Interface mutations in a nanobody designed against a PadR-family regulator

A leucine on a loop between two strands marked the site on the target, a PadR-family DNA-binding transcriptional regulator from Halobacteria. Several side chains of the starting nanobody (VHH) surrounded this leucine, while others reached neighboring helices. All structures and outcomes described here were computed predictions, and none was tested experimentally.

Target sequence: MTKFLQSGRRRDLCVLLADAGELSGQQLKTRLEAHYDEHLDPKSFYGTLDALVDSGFLDVRTEGLADRYSLTDGGRRRLDEHVAWVHEHVDAE

Starting nanobody: QLQLVESGGGLVQAGGSMRLSCAASRNSDIDVMGWHRQAPGKQRELVAKIRFTKTYYADSVKGRFTISRDNTKNTVYLQMNSLKVEDTAVYYCAAELVSGDPEYWGQGTQVTVSS

Residues were numbered sequentially along each chain, not by an antibody scheme. Each design was made by mutating the best nanobody so far, called the working design, and was compared with it.

1. The first design carried Val32Thr/Gly100Ser. Val32 in CDR1 had rested on target Leu65, and Gly100 in CDR3 had grazed target Gln26. Predicted affinity was essentially unchanged, and neither mutation was kept. Thr32 preserved the packing, and Ser100 formed a backbone hydrogen bond with target Gln26 without evident net benefit.

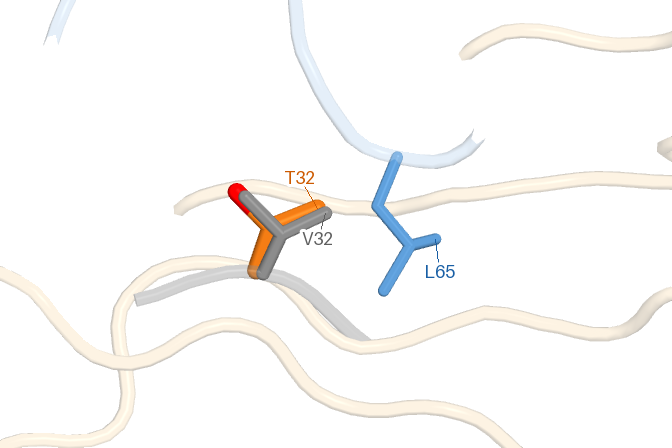
Val32Thr is shown beside target Leu65, with the old side chain in gray, the new one in orange and the target in blue. Only one of the repeated predictions is pictured each time, with dashes for its possible hydrogen bonds; only those that persist from model to model count as bonds in the text.

2. Arg51Val/Glu96Leu removed two charges. Arg51 in CDR2 had lain against target Tyr46 and formed a salt bridge with target Asp67, while Glu96 in CDR3 had touched target Leu65. The calculation showed no preference, so the working design stood. Val51 kept only the tyrosine contact, and Leu96 met target Gln26, Leu65 and Ala66. Binder Lys49 and Leu97 each lost a hydrogen bond, and binder Tyr56 left target Thr62. Gains and losses may have cancelled.

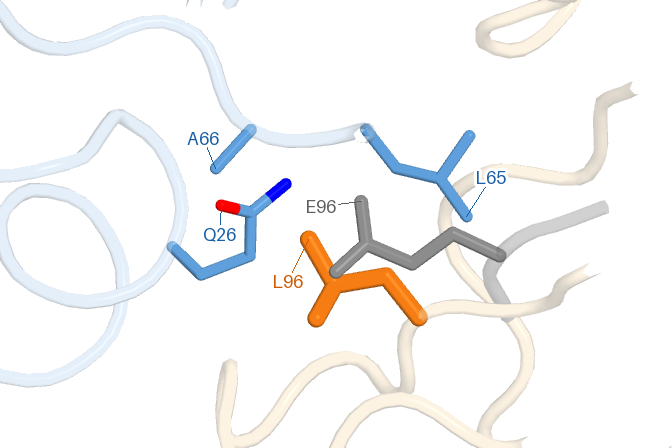
Glu96Leu is shown with target Gln26, Leu65 and Ala66.

3. Val32Thr was next made alone, altering the valine packed against target Leu65. Predicted affinity held level, and valine was retained. Threonine made the same contact, probably because the two branched side chains are so similar in shape.

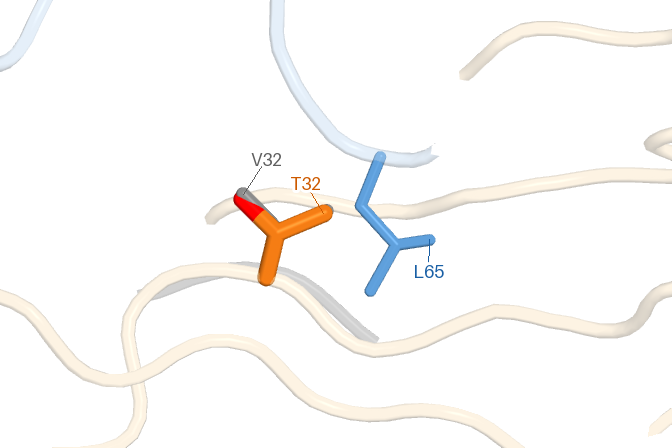
Val32Thr is shown next to target Leu65.

4. Ser99Thr/Gly100Ser changed adjacent CDR3 residues, of which Ser99 had made no consistent contact and Gly100 had only brushed target Gln26. The calculation favored the pair, and this became the working design. Thr99 gained a backbone hydrogen bond to target Gln26, while Ser100 remained marginal. The loop may have settled into a more suitable shape, although neither mutation could be credited separately.

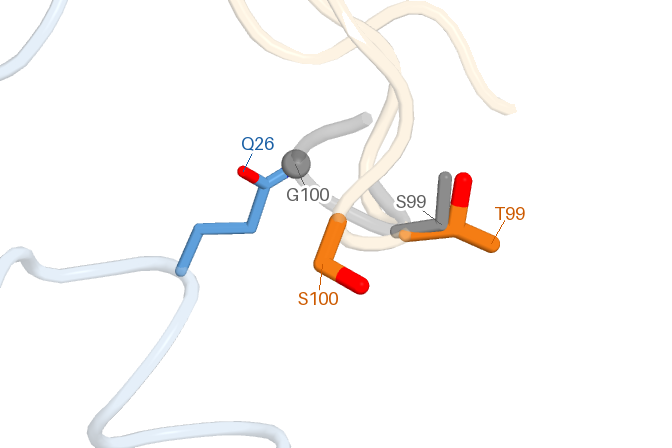
Ser99Thr and Gly100Ser are shown with target Gln26, the old binder overlaid on the new pose.

5. Val98Asp put an acid in place of a CDR3 valine that had rested on target Pro42. Predicted affinity increased, and the mutation was carried forward. Asp98 formed a salt bridge with Lys29 on a target helix. This pairing of opposite charges, unavailable to valine, was the likely source of the gain.

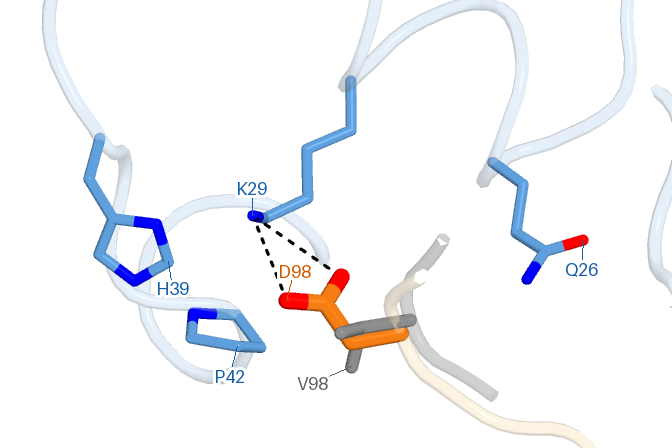
Val98Asp is shown with target Gln26, Lys29, His39 and Pro42.

6. Lys49Leu replaced a CDR2 lysine that had hydrogen-bonded to the backbone of target Gly64, Leu65 and Ala66, packed against that leucine and formed a salt bridge with target Asp67. The design was strongly disfavored by the calculation and was discarded. It could not be placed reliably on the target. Leucine has no amino group to supply those polar contacts, which suggested that the lysine anchored the nanobody to the loop.

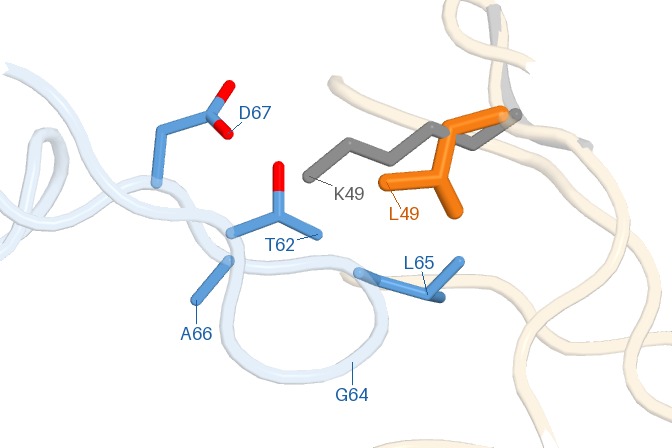
Lys49Leu is overlaid on the earlier design's pose, with target Thr62, Gly64, Leu65, Ala66 and Asp67.

7. Asp31Leu altered a CDR1 residue that had initially hydrogen-bonded to target Gln26 but now only skimmed target Pro42 and Tyr46. The calculation favored this design, which became the working design. Leu31 packed against target Tyr46, while binder Lys54 lost a salt bridge to target Asp50. Nonpolar contact with the aromatic ring apparently outweighed that loss.

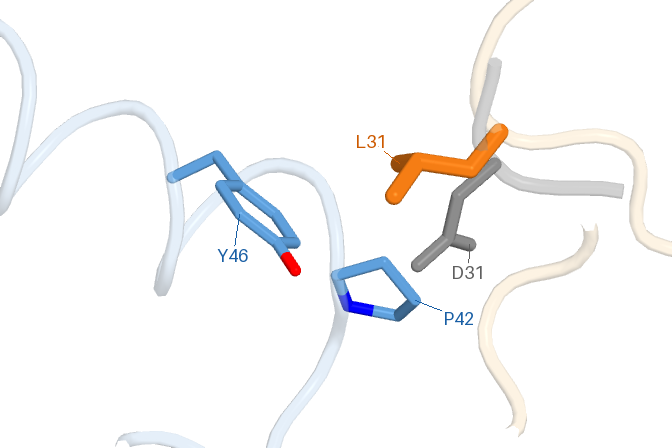
Asp31Leu is shown with target Pro42 and Tyr46.

8. Arg51Gln/Asp98Asn exchanged two charged residues for amides. Arg51 had packed against target Tyr46 and by now paired with target Asp50; Asp98 had touched target Pro42 and paired with target Lys29. Predicted affinity decreased, and both mutations were dropped. Gln51 still met the tyrosine, and Asn98 touched the proline and hydrogen-bonded to target Gln26, but both salt bridges disappeared, as did hydrogen bonds to target Ala66. A restored bridge from binder Lys54 to target Asp50 seemingly could not compensate.

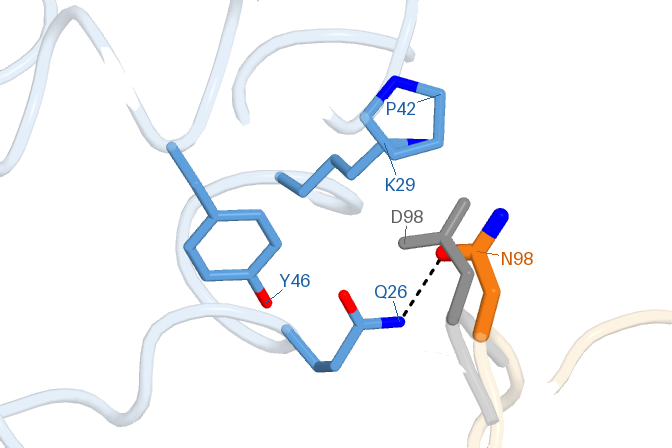
Asp98Asn is shown with target Gln26, Lys29, Pro42 and Tyr46.

9. Glu103Arg reversed the charge of a CDR3 residue lying against target Leu65. The calculation rated the two designs about equally, and glutamate stayed. Arg103 maintained the packing, suggesting that a long side chain of either charge could serve. Contacts with target Gln26 were rearranged, and binder Glu96 lost its hydrogen bond to target Ala66.

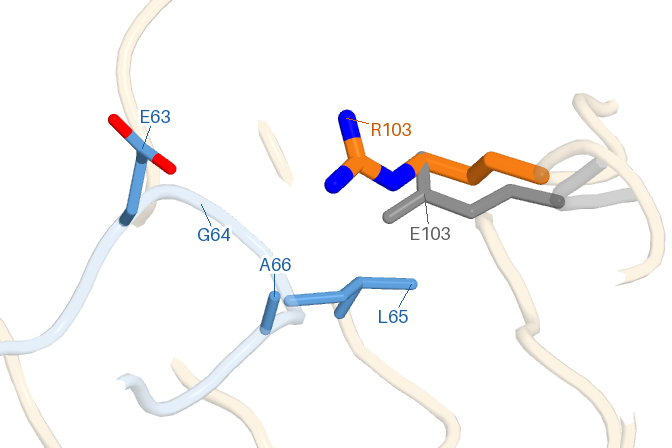
Glu103Arg is shown with target Glu63, Gly64, Leu65 and Ala66.

10. Leu31Met/Tyr56Val changed the leucine on target Tyr46 and a CDR2 tyrosine on target Thr62. The calculation disfavored the combination, and it was set aside. Met31 reached both target Pro42 and Tyr46, but Val56 scarcely touched the threonine, and binder Glu96 lost its hydrogen bond to target Ala66. Valine may have been too short, though its effect was not isolated.

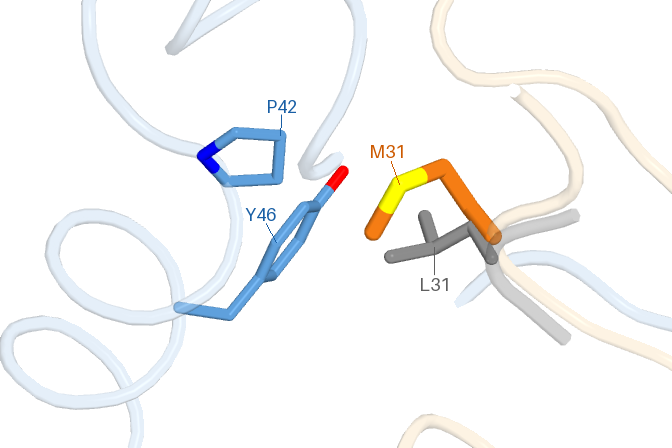
Leu31Met is shown with target Pro42 and Tyr46.

11. Ala94His/Thr99Phe introduced two rings into CDR3, where Ala94 had contacted target Leu65 and Thr99 had made a backbone hydrogen bond to target Gln26. Predicted affinity decreased sharply, so the working design was retained. His94 still touched the leucine, but Phe99 hardly reached the glutamine. Binder Glu96 and Leu97 also lost contacts with it, although binder Asp98 gained one. Added bulk at either position may have displaced CDR3.

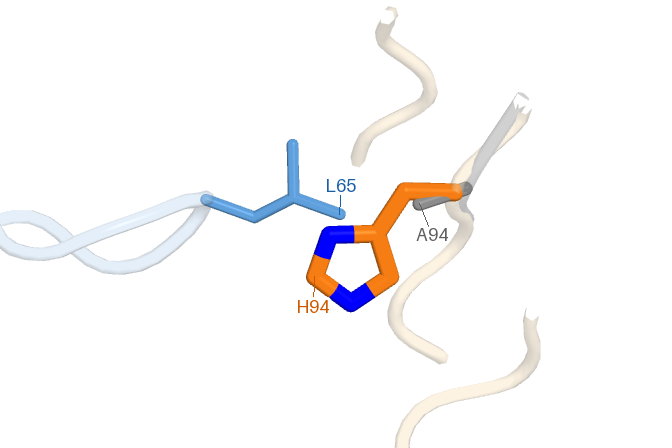
Ala94His is shown with target Leu65.

12. Val32Ile/Phe52Arg enlarged the valine beside target Leu65 and replaced a CDR2 phenylalanine resting on target Pro42 and Lys43. A large decrease in predicted affinity followed, and neither mutation was kept. Ile32 stayed on the leucine, Arg52 retained only the lysine contact, and hydrogen bonds to target Gly64 and Ala66 were lost. Charge repulsion at the lysine, crowding at the loop, or both could have been responsible.

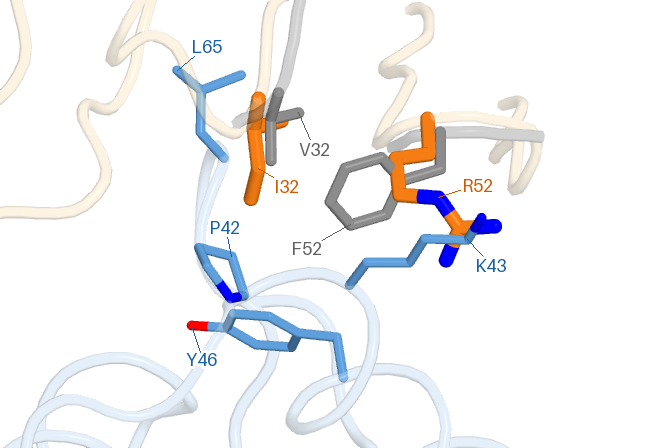
Phe52Arg and Val32Ile are shown with target Pro42, Lys43, Tyr46 and Leu65.

13. Glu96Leu was now made on its own. Glu96 had packed against target Gln26, Leu65 and Ala66 and hydrogen-bonded to the alanine's backbone. Predicted affinity increased, and Leu96 entered the working design. It touched the same residues without the hydrogen bond, so a nonpolar side chain may have avoided the cost of partly burying a charge. In design 2, Arg51Val or the different background could have masked this benefit.

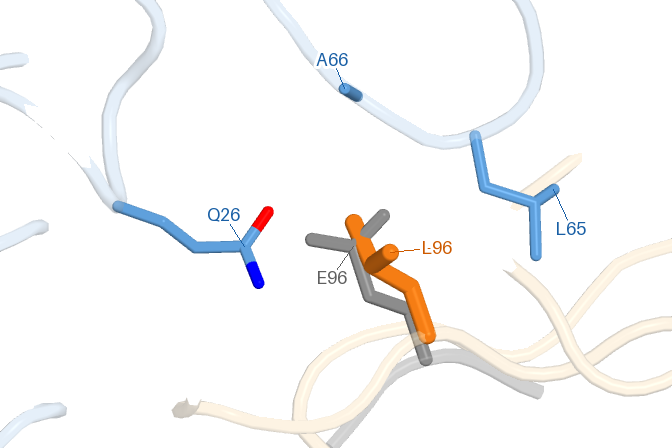
Glu96Leu is shown among target Gln26, Leu65 and Ala66.

14. Thr99Ser restored the starting residue at a position whose backbone had hydrogen-bonded to target Gln26. Little changed in predicted affinity, and threonine remained. Ser99 made only slight contact with the glutamine, suggesting that this hydrogen bond was dispensable here and might not explain the gain in design 4.

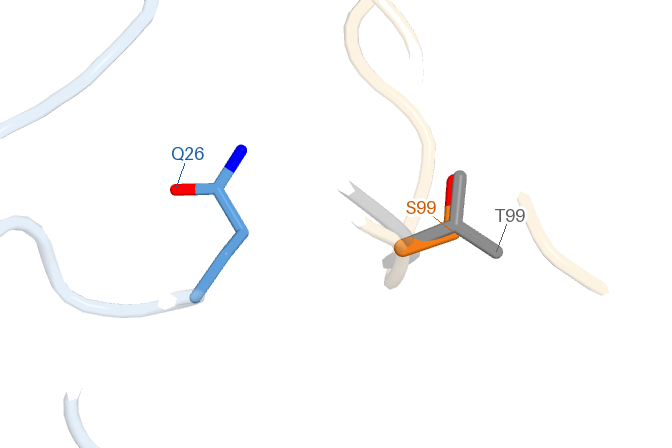
Thr99Ser is shown with target Gln26.

15. Ala95Met lengthened a CDR3 residue at the fringe of target Leu65. The calculation was indifferent, and the mutation was not adopted. Met95 remained just as peripheral, so the extra length apparently added no useful interface.

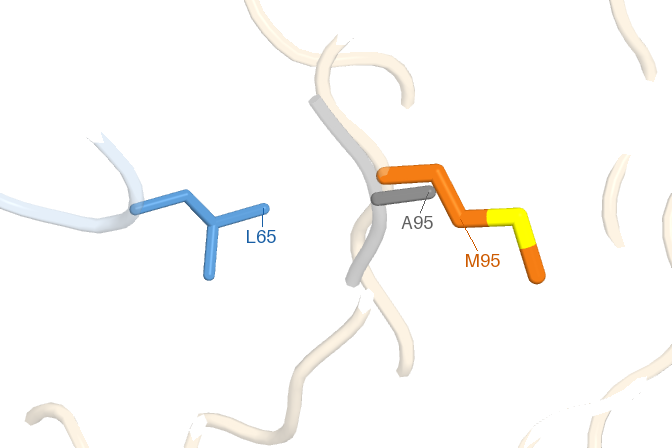
Ala95Met is shown with target Leu65.

16. Arg51Asp/Leu97Val altered the arginine that had engaged target Tyr46 and Asp50, along with a CDR3 leucine whose backbone had bonded to target Gln26. The calculation heavily disfavored this design, and it was rejected. Val97 kept the backbone bond, whereas Asp51 had no stable contact and binder Lys49 lost its bond to target Ala66. An acid near target Asp50 and Asp67 was probably repelled, although a contribution from Val97 could not be excluded.

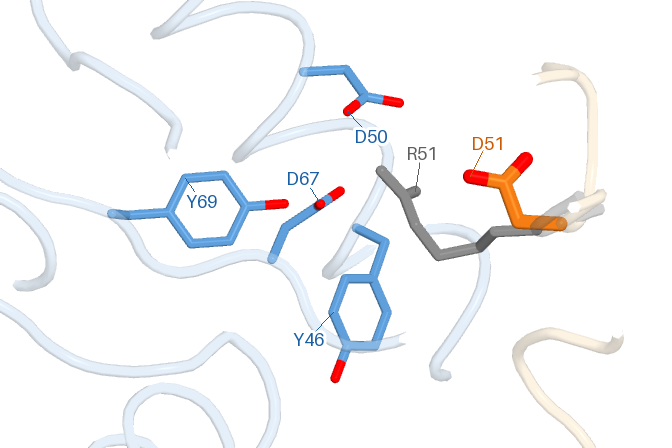
Arg51Asp is shown with target Tyr46, Asp50, Asp67 and Tyr69.

17. Asp98Trp substituted a large aromatic residue for the aspartate that had touched target Pro42 and formed a salt bridge with target Lys29. Predicted affinity decreased, and aspartate was kept. Trp98 packed against target His39 and Pro42, but this apparently did not make up for the lost charge pair, consistent with designs 5 and 8.

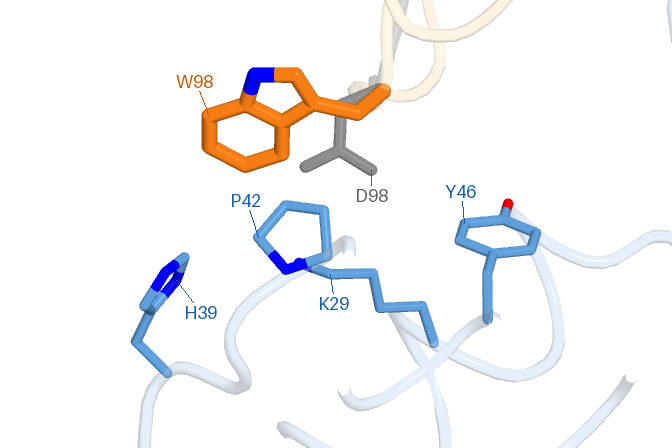
Asp98Trp is shown with target Lys29, His39, Pro42 and Tyr46.

18. Asp101Ser removed a CDR3 charge that had made only glancing contact with target Gln26. Predicted affinity stayed about the same, leaving the working design in place. Ser101 was similarly remote, suggesting that this side chain contributed little.

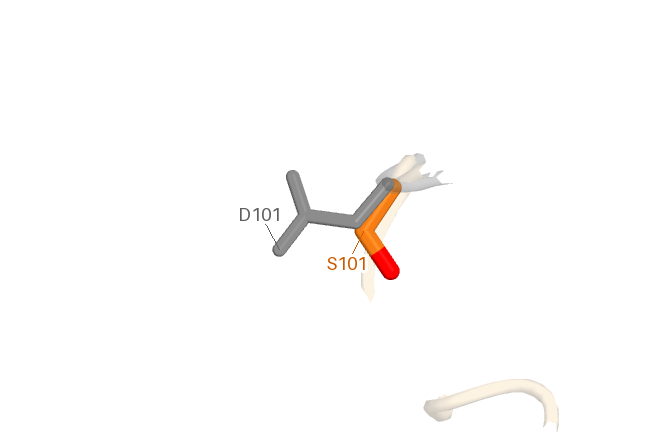
Asp101Ser is shown with no target residue close enough to be drawn.

19. Arg51Trp placed an indole ring where arginine had lain on target Tyr46 and paired with target Asp50. The mutation was disfavored by the calculation and was not retained. Trp51 merely brushed target Asp67, and binder Lys49 lost hydrogen bonds to target Gly64 and Ala66, although binder Lys54 gained a salt bridge to target Asp50. The rigid, neutral ring seemed a poor substitute for arginine's flexible reach and charge.

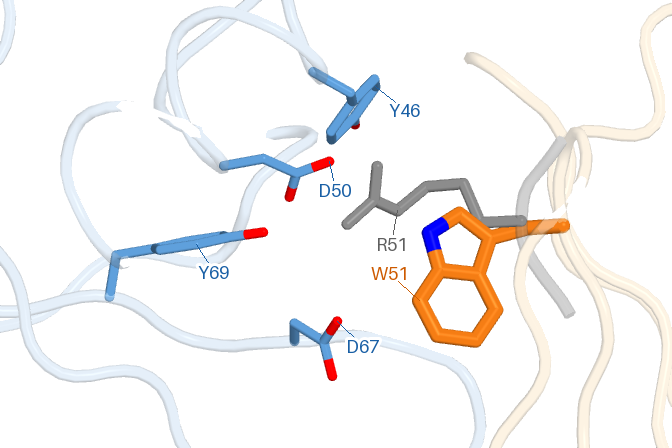
Arg51Trp is shown with target Tyr46, Asp50, Asp67 and Tyr69.

The best overall was design 13, which carried Asp31Leu/Glu96Leu/Val98Asp/Ser99Thr/Gly100Ser. The calculation strongly favored it over the starting nanobody, and its interface was predicted with confidence.

Final nanobody: QLQLVESGGGLVQAGGSMRLSCAASRNSDILVMGWHRQAPGKQRELVAKIRFTKTYYADSVKGRFTISRDNTKNTVYLQMNSLKVEDTAVYYCAALLDTSDPEYWGQGTQVTVSS

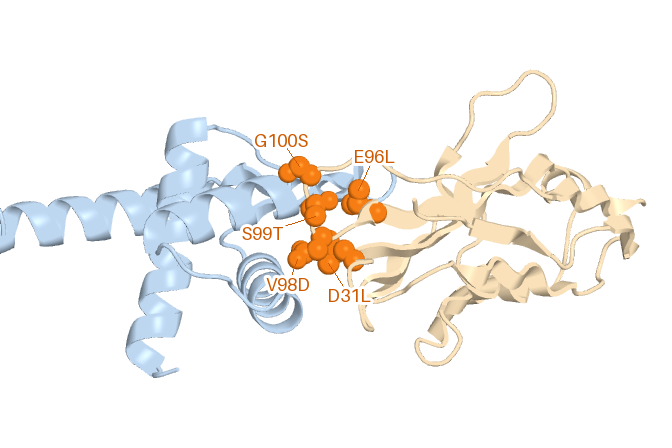
The final complex is shown with the target in pale blue, the binder in pale orange and the side chains that differ from the start as orange spheres.

Taken together, the predictions favored a binder that enclosed target Leu65 and held the backbone of its loop. Binder Lys49 supplied hydrogen bonds to that backbone and a salt bridge to target Asp67, while binder Val32, Ala94, Leu96 and Glu103 surrounded the leucine. Leucine was preferred to glutamate at position 96, position 32 tolerated threonine, and position 103 accepted either glutamate or arginine.

On the target helices, the predictions favored a nonpolar leucine at binder position 31 against target Tyr46 and an acid at position 98 opposite target Lys29. Binder Arg51 combined packing on that tyrosine with a salt bridge to target Asp50, although valine there was tolerated alongside Glu96Leu. Aromatic binder residues Phe52 and Tyr56 covered the patch around target Pro42 and the strand at target Thr62, respectively, and the CDR3 backbone bonded to target Gln26.

The predictions argued most directly against leucine at binder position 49 and tryptophan at 51 or 98. With less certainty, because the mutations came in pairs, they also disfavored an acid at 51, a positive charge at 52, a short side chain at 56 and added bulk at 32, 94 or 99.